Client: The target is an acyl carrier protein from Rhodospirillales: MHTLKRLMNVFSTVLEIDDETTIKNLEYNTIPKWDSVGHMQLIAAIETEFDILMETEQIIDMNCFDMACSILGDHGIDNITRK

The starting nanobody, numbered sequentially like the target, is: QVQLVESGGGLVQAGASLRLSCAASGSSDLLLRSVMGWYRQAPGKQRELVAAILGSGRYANYADSVKGRFTISRDRAKNMVYLQMNSLKPEDTAVYYCNFDSVSSSDRYNSWGQGTQVTVSS

Predicted complex (target, then binder):
Amino acid sequence: MHTLKRLMNVFSTVLEIDDETTIKNLEYNTIPKWDSVGHMQLIAAIETEFDILMETEQIIDMNCFDMACSILGDHGIDNITRK
Amino acid sequence: QVQLVESGGGLVQAGASLRLSCAASGSSDLLLRSVMGWYRQAPGKQRELVAAILGSGRYANYADSVKGRFTISRDRAKNMVYLQMNSLKPEDTAVYYCNFDSVSSSDRYNSWGQGTQVTVSS
């Protein structure tokens, strides 16, 4: 499964949203499920899925799906095999 | 599954401080990639979030009612989560529960401790 689809599935599962277009356009704190607690759940789920630990600055900056993609790129994640 | 044991509750006067402790049993890797936190429930009210922290300790969040007074922290070496409660008010009276959220998309579960009573008298 492509990195993009894996990330989309994490967003979908944590935020309880099935529509990919909606996910691509979401911003932090614009829906009830992506509040401060949901944000922490989303961060932890991404860290688990991709076996990374985000820096505090990255956690604070991740306000949309595109930023999450950028952060994964910063960690060198393109086709990381799950361990 | 992760098991949680809270301690540190008690009866104190308004303005006092307390520190709650939560001992977590589980692998360090599982705890690292989780969300842990403290919730509280007063009689006749629903359980509410007080504070949450990433298992890595790098980010924490607080309910508006406790911001500036309470601090959540994590000791990863000891598998402990703490809640430092300063400037306690009678409104903080509740049973405080430690929570663990595995956040796994396929095997997600929540663990709860038994609770510790905090009573703040005027």
């Amino acid at each position: 499964m492509h990195t993009l689809k894996r990330l989309m599935n994490v967003f979908s599962t944590v935020l309880e949203i099935d529509d990919e277009t909606t996910i691509k356009n979401l911003e932090y704190n614009t829906i009830p499920k992506w509040d401060s607690v949901g944000h922490m759940q989303l961060i932890a789920a991404i860290e688990t899925e991709f076996d990374i630990l985000m820096e505090t600055e990255q956690i604070i900056d991740m306000n949309c799906f595109d930023m999450a993609c950028s952060i994964l790129g910063d960690h060198g994640i393109d086709n990381i095999t799950r361990k | 599954q992760v098991q949680l044991v809270e301690s540190g509750g008690g009866l104190v006067q308004a303005g006092a401080s307390l520190r709650l402790s939560c001992a977590a049993s589980g692998s360090s890797d599982l705890l690292l990639r989780s969300v842990m936190g403290w919730y509280r429930q007063a009689p006749g009210k629903q359980r509410e979030l007080v504070a949450a922290i990433l298992g890595s300790g790098r980010y924490a969040n607080y309910a508006d009612s406790v911001k500036g007074r309470f601090t959540i922290s994590r000791d990863r070496a000891k598998n402990m989560v703490y809640l430092q409660m300063n400037s306690l008010k009678p409104e903080d009276t509740a049973v405080y529960y430690c929570n663990f959220d595995s956040v796994s998309s396929s095997d997600r579960y929540n663990s709860w401790g038994q609770g510790t009573q905090v009573t703040v008298s005027s």

Consultant: All structures and binding effects here are computed rather than measured.

Client: Would you expect R33T in CDR1 with Y59M in CDR2 to destabilise the complex?

Consultant: Yes, it is likely destabilised. Binder Arg33 gives up its salt bridge to target Asp51. Binder Tyr59 covers the target's hydrophobic Met40, Ile59 and Ile60, whereas methionine keeps only Ile59. Either loss could matter.

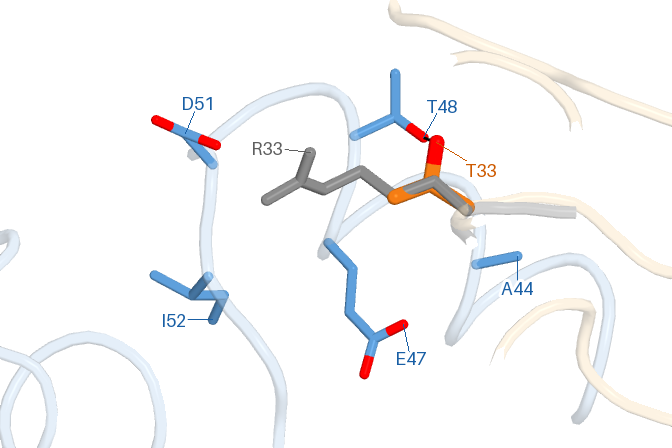
R33T near target Glu47, Thr48 and Asp51, with the old side chain gray, the new orange and target residues blue. Only one of the repeated predictions is pictured each time, with dashes for its possible hydrogen bonds; the description keeps to bonds found in a majority of the models.

Client: Summarise the consequence of Y59E with A60N in CDR2.

Consultant: Reduced binding is predicted. Binder Glu59 only grazes the patch tyrosine covers, and its charge probably suits that nonpolar surface poorly. Binder position 60 stays peripheral.

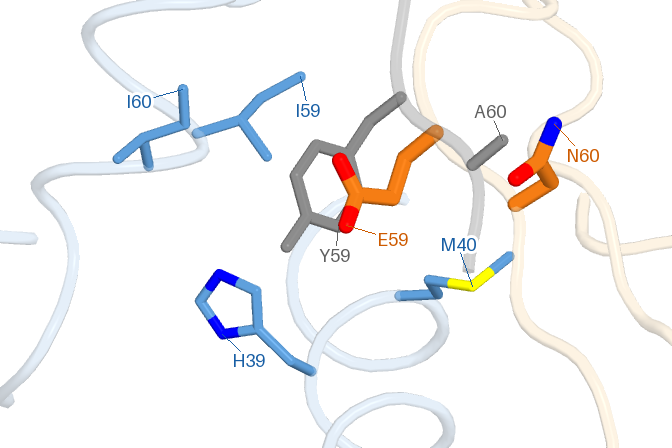
Y59E and A60N beside target Met40, Ile59 and Ile60.

Client: How would you classify L54M in CDR2 with V103T in CDR3?

Consultant: Affinity-reducing, by prediction. Binder Met54 adds target Ala44 and Ile59, but Thr103 lets go of target Ala45, and CDR1 loses some packing.

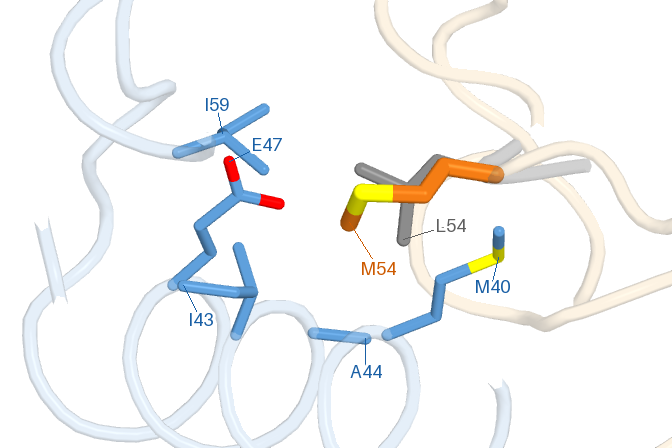
L54M among target Met40, Ile43, Ala44 and Ile59.

Client: Assume Y59T and CDR3's S105G are introduced. Is binding predicted to drop?

Consultant: Yes, sharply. No reliable bound arrangement emerges, so the new contacts are unknown. Removing the aromatic ring and the serine that rests on target Thr13 may both contribute.

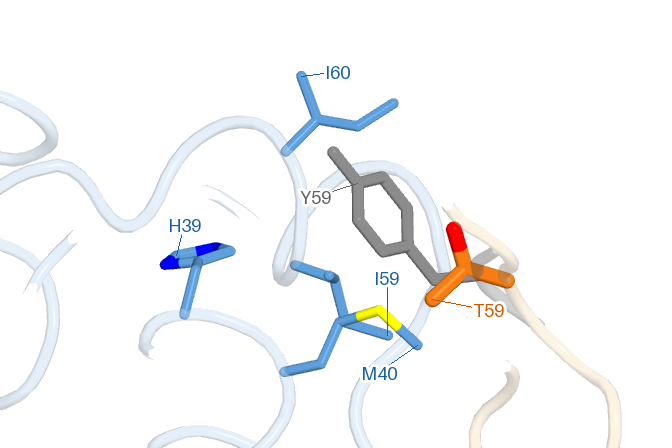
Y59T with target Met40, Ile59 and Ile60.

Client: Is the candidate with L32P in CDR1 and S56A in CDR2 tighter or looser?

Consultant: Looser, as modelled. Binder Leu32 lies against target Leu53, which binder Ser56 also brushes. Neither replacement keeps a steady contact, and proline may also constrain the loop.

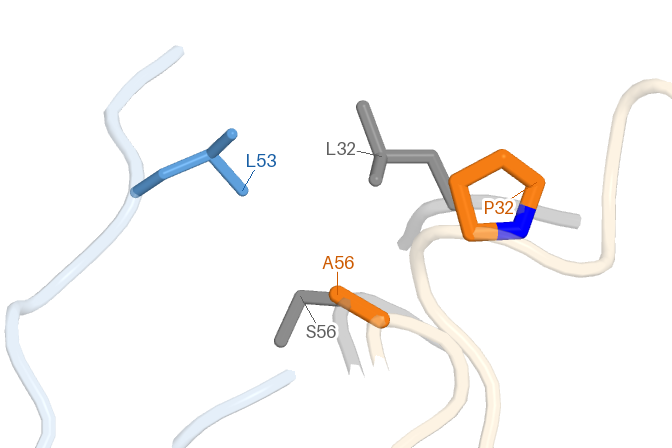
L32P and S56A near target Leu53.

Client: Would L54V, Y59G and V103I destabilise the complex?

Consultant: Very substantially, it is predicted, with no dependable placement on the target. Glycine removes the side chain covering target Met40, Ile59 and Ile60, a plausible cause, though the mutations are not separated.

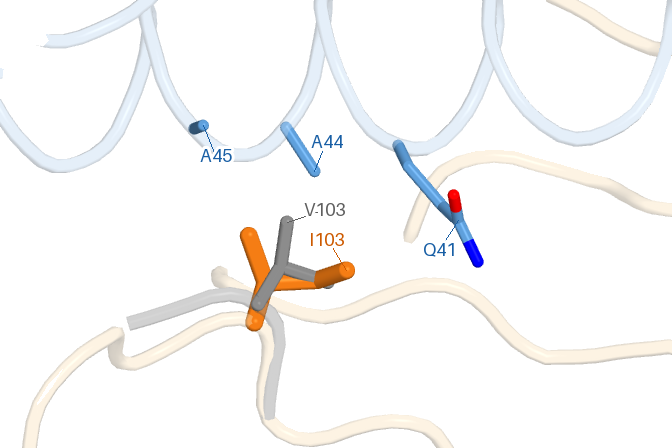
V103I with target Gln41, Ala44 and Ala45.

Client: What is the consequence of D101N with S105R in CDR3?

Consultant: Enhanced binding is predicted, and this becomes the working design. Binder Asn101 keeps the hydrogen bond to target Gln41 and adds packing there. Binder Arg105 trades serine's contact with target Thr13 for a salt bridge to Glu49. Both mutations make the binder more positive, which may suit this acidic target. Meanwhile, binder Val103 shifts onto target Val14.

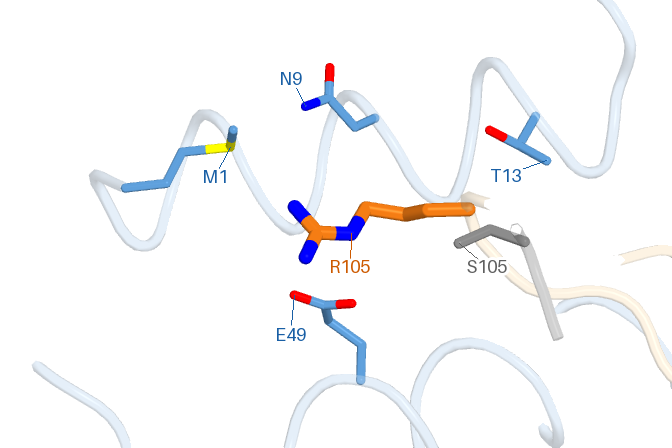
S105R near target Thr13 and Glu49.

Client: Classify R33H, I53Y and V103Y, one in each CDR.

Consultant: Strongly affinity-reducing, by prediction. Binder His33 still meets target Glu47 but loses the Asp51 salt bridge, probably being shorter and mostly uncharged. Binder Tyr53 remains marginal, and Tyr103's wider reach over target Thr13, Val14 and Gln41 does not rescue the candidate.

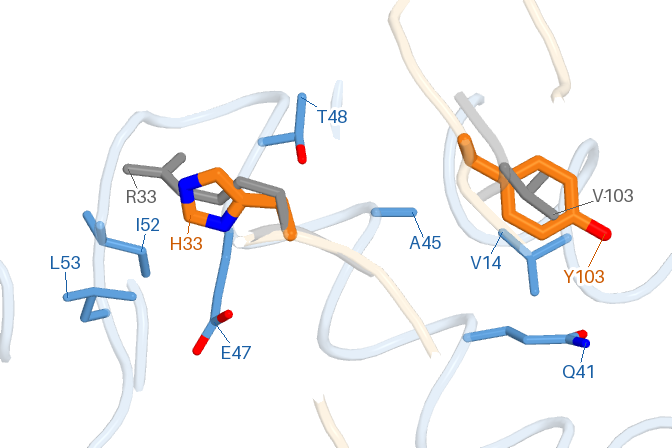
R33H and V103Y with target Val14, Gln41 and Glu47.

Client: With S34N in CDR1, R58I in CDR2 and V103T, is binding predicted to drop?

Consultant: No, it should stay about level, so the working design stands. Binder Ile58 exchanges arginine's hydrogen bond to the target Met54 backbone for packing against Glu55. Binder Thr103 moves to target Ala45, and Asn34 only skims the surface.

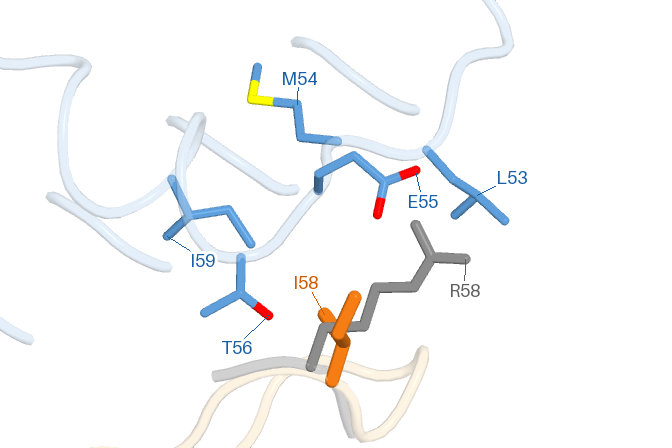
R58I beside target Met54, Glu55 and Thr56.

Client: Tighter or looser with S34T and V35Y in CDR1?

Consultant: Much looser, as modelled. Binder Tyr35 adds target Val37 to Met40 and Gln41, while binder Asn61 loses packing against target Ser36 and Thr34 stays peripheral. The ring may be too bulky, but the contacts do not explain so large a drop.

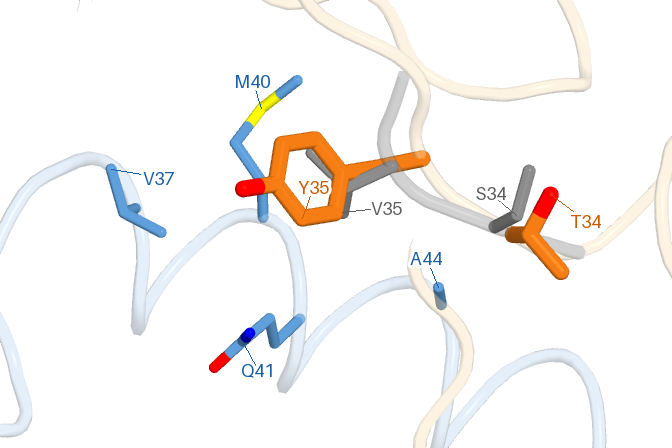
V35Y and S34T against target Val37, Met40, Gln41 and Ala44.

Client: Would you expect S34G, A52I and S102L, one in each CDR, to destabilise the complex?

Consultant: No, it is likely stabilised, and all three are carried forward. Binder Ile52 reaches target Val37 as well as Met40, plausibly filling hydrophobic space that alanine leaves open. Binder Gly34 and Leu102 make only glancing contact, though either could contribute, and binder Arg58 gains a salt bridge to target Glu47.

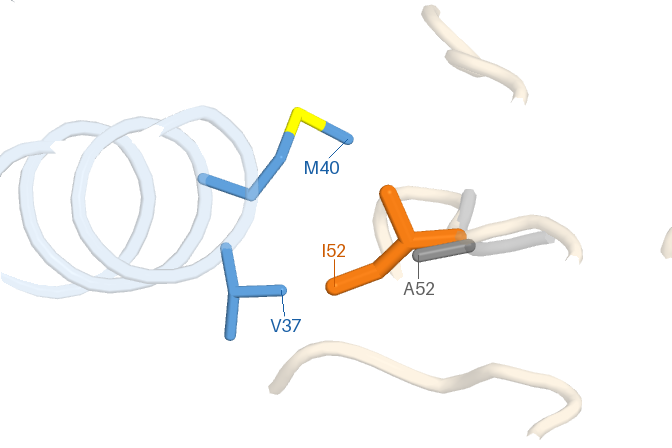
A52I beside target Val37 and Met40.

Client: Summarise the effect of L54S with Y59F.

Consultant: Greatly reduced binding is predicted. Binder Phe59 retains tyrosine's partners, but Ser54 largely withdraws from target Met40 and Ile43, and binder Arg58 swaps target Glu47 for Glu55. Lost packing, the missing tyrosine hydroxyl and that shift cannot be told apart as causes.

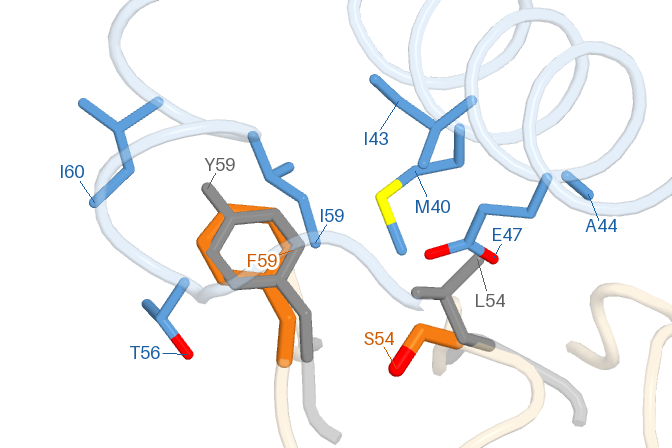
Y59F and L54S with target Met40, Ile43, Ile59 and Ile60.

Client: How do you classify G34I, I52F and N101L?

Consultant: As strongly affinity-reducing in the predictions. Binder Phe52 still meets target Val37 and Met40, Leu101 still meets target Gln41, and Ile34 has no steady partner. The contacts leave this unexplained, though added bulk or lost polarity could matter.

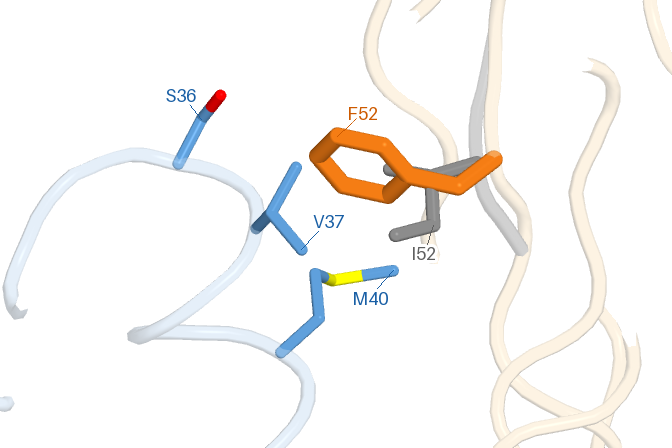
I52F near target Ser36, Val37 and Met40.

Client: Assume I52V, R58I and Y59Q are introduced. Does predicted binding drop?

Consultant: No, it stays about level, and the working design is kept. Binder Val52 loses target Val37, while Ile58 trades polar bonds for packing against target Glu55 and Thr56. Binder Gln59 still lies against target Met40 and Ile59, so a ring seems dispensable in this combination.

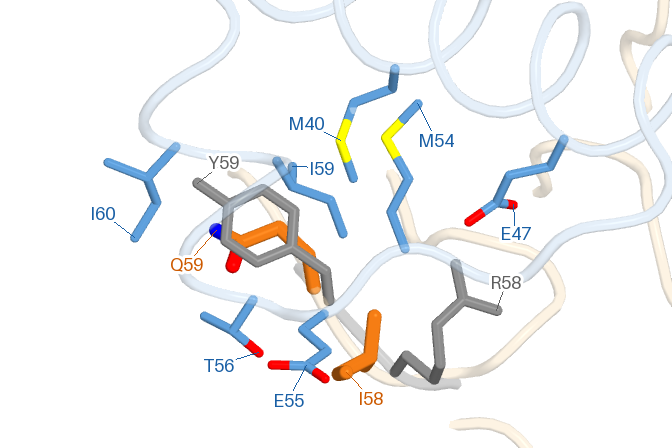
R58I and Y59Q with target Met40, Glu55, Thr56 and Ile59.

Client: Is L54D with CDR3's R108N tighter or looser?

Consultant: Neither; expected affinity roughly matches the working design, which stays. Binder Asp54 gives up leucine's packing against target Met40 and Ile43, and position 108 grazes target Thr13 either way. That cautions against blaming the earlier L54S result on lost packing alone.

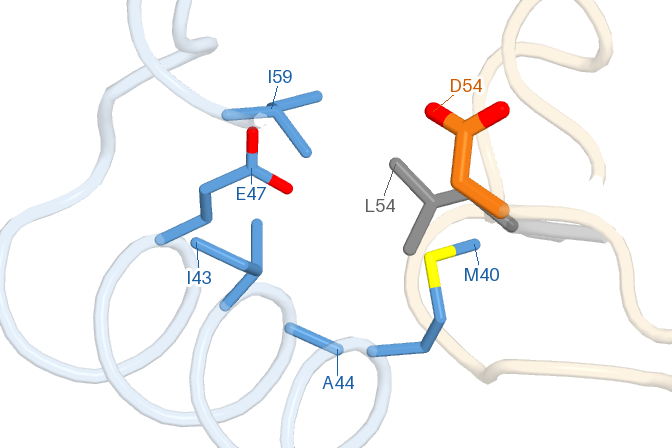
L54D near target Met40 and Ile43.

Client: Would R33Y, V35A and N101V destabilise the complex?

Consultant: Yes, likely by a large margin. Binder Tyr33 gains packing and a hydrogen bond to target Asp51, but the smaller Ala35 hardly reaches target Met40. Binder Val101 meets target Gln41 without a polar group. Those changes may outweigh the gain.

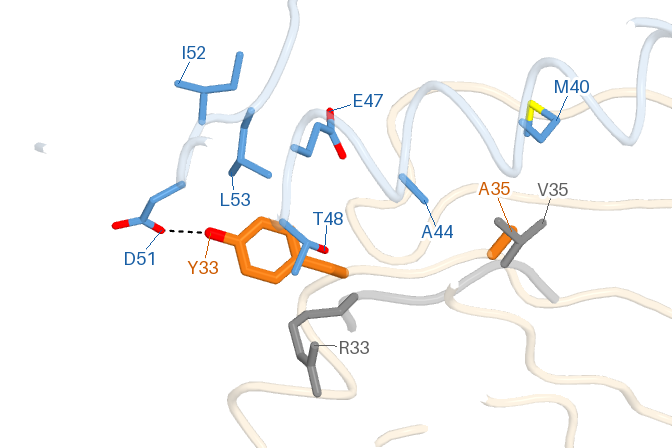
R33Y and V35A with target Met40, Glu47, Thr48 and Asp51.

Client: What follows from V35T, R58E and Y59D?

Consultant: Greatly reduced predicted binding, with no trustworthy bound structure. Judging from the old contacts, binder Glu58 could repel target Glu47, while Asp59 would bring charge to a hydrophobic patch and Thr35 a hydroxyl to target Met40.

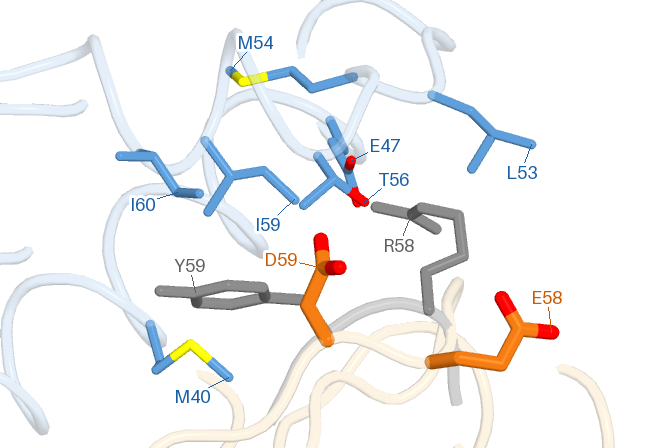
Y59D and R58E laid onto the earlier design's pose, near target Met40, Glu47 and Ile59.

Client: Classify G34S, I52A and A60T.

Consultant: Affinity-reducing, as computed. Binder Ala52 loses target Val37, while Ser34 and Thr60 offer little contact. This fits a benefit from isoleucine, although the valine candidate loses that contact too and holds level.

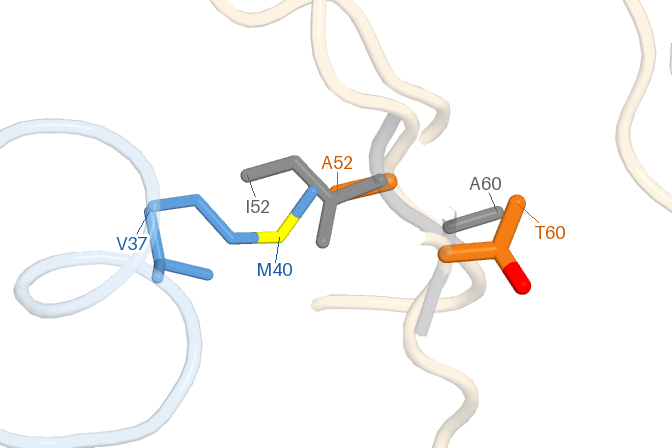
I52A and A60T beside target Val37 and Met40.

Client: Assume S56D in CDR2 and D107Q in CDR3 are introduced. Is binding predicted to drop?

Consultant: No, it is predicted to rise, and both are kept. Binder Asp56 merely brushes target Leu53, and position 107 has no steady partner before or after. Direct contacts do not explain the gain.

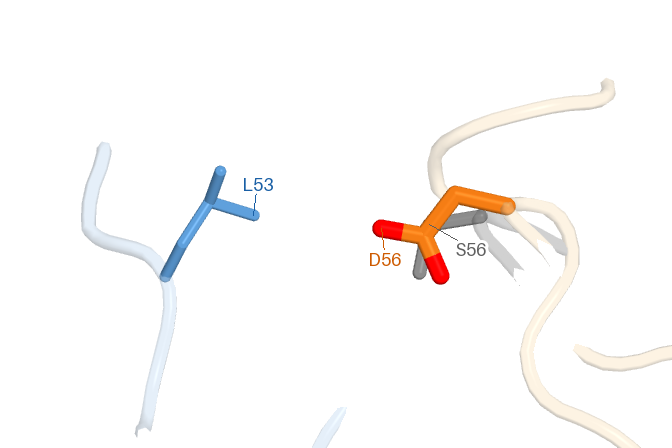
S56D near target Leu53.

Client: Which design is best overall?

Consultant: That last candidate, carrying S34G, A52I, S56D, D101N, S102L, S105R and D107Q. It has a confidently modelled interface and far better predicted binding than the start: QVQLVESGGGLVQAGASLRLSCAASGSSDLLLRGVMGWYRQAPGKQRELVAIILGDGRYANYADSVKGRFTISRDRAKNMVYLQMNSLKPEDTAVYYCNFNLVSRSQRYNSWGQGTQVTVSS

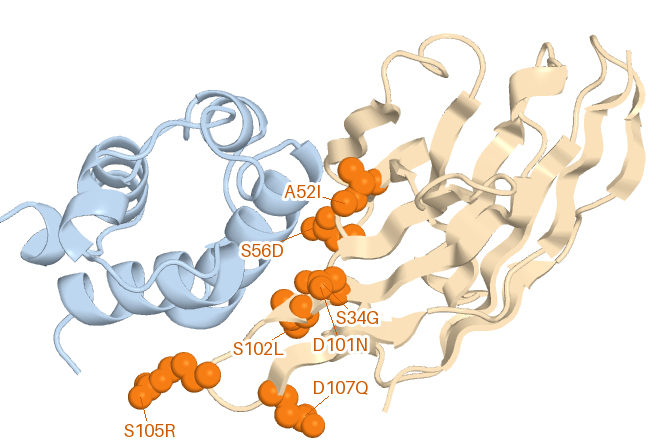
The final complex, target pale blue and binder pale orange, with side chains that differ from the start as orange spheres.

Client: What does this target want from a binder?

Consultant: The predictions favor hydrophobic cover around target Met40, supplied by binder Val35, Ile52, Leu54 and Tyr59. Ile52 and framework Leu49 cover target Val37, while Tyr59 extends to target Thr56, Ile59 and Ile60. In CDR3, they favor neutral, polar Asn101 against target Gln41, with nonpolar Leu102 on target Ala44 and Val103 on target Thr13 and Val14.

Around that core, binder Arg33 and Arg58 pair with target Asp51 and Glu47, though position 58 tolerates isoleucine. Binder Arg105 ends up near the like-charged target Arg6, so its earlier salt bridge is not a fixed feature.

The predictions disfavor candidates with small or acidic residues at binder position 59, aromatic bulk at 35 or 52, or replacements for Arg33. Because the mutations come in groups, each preference remains an inference.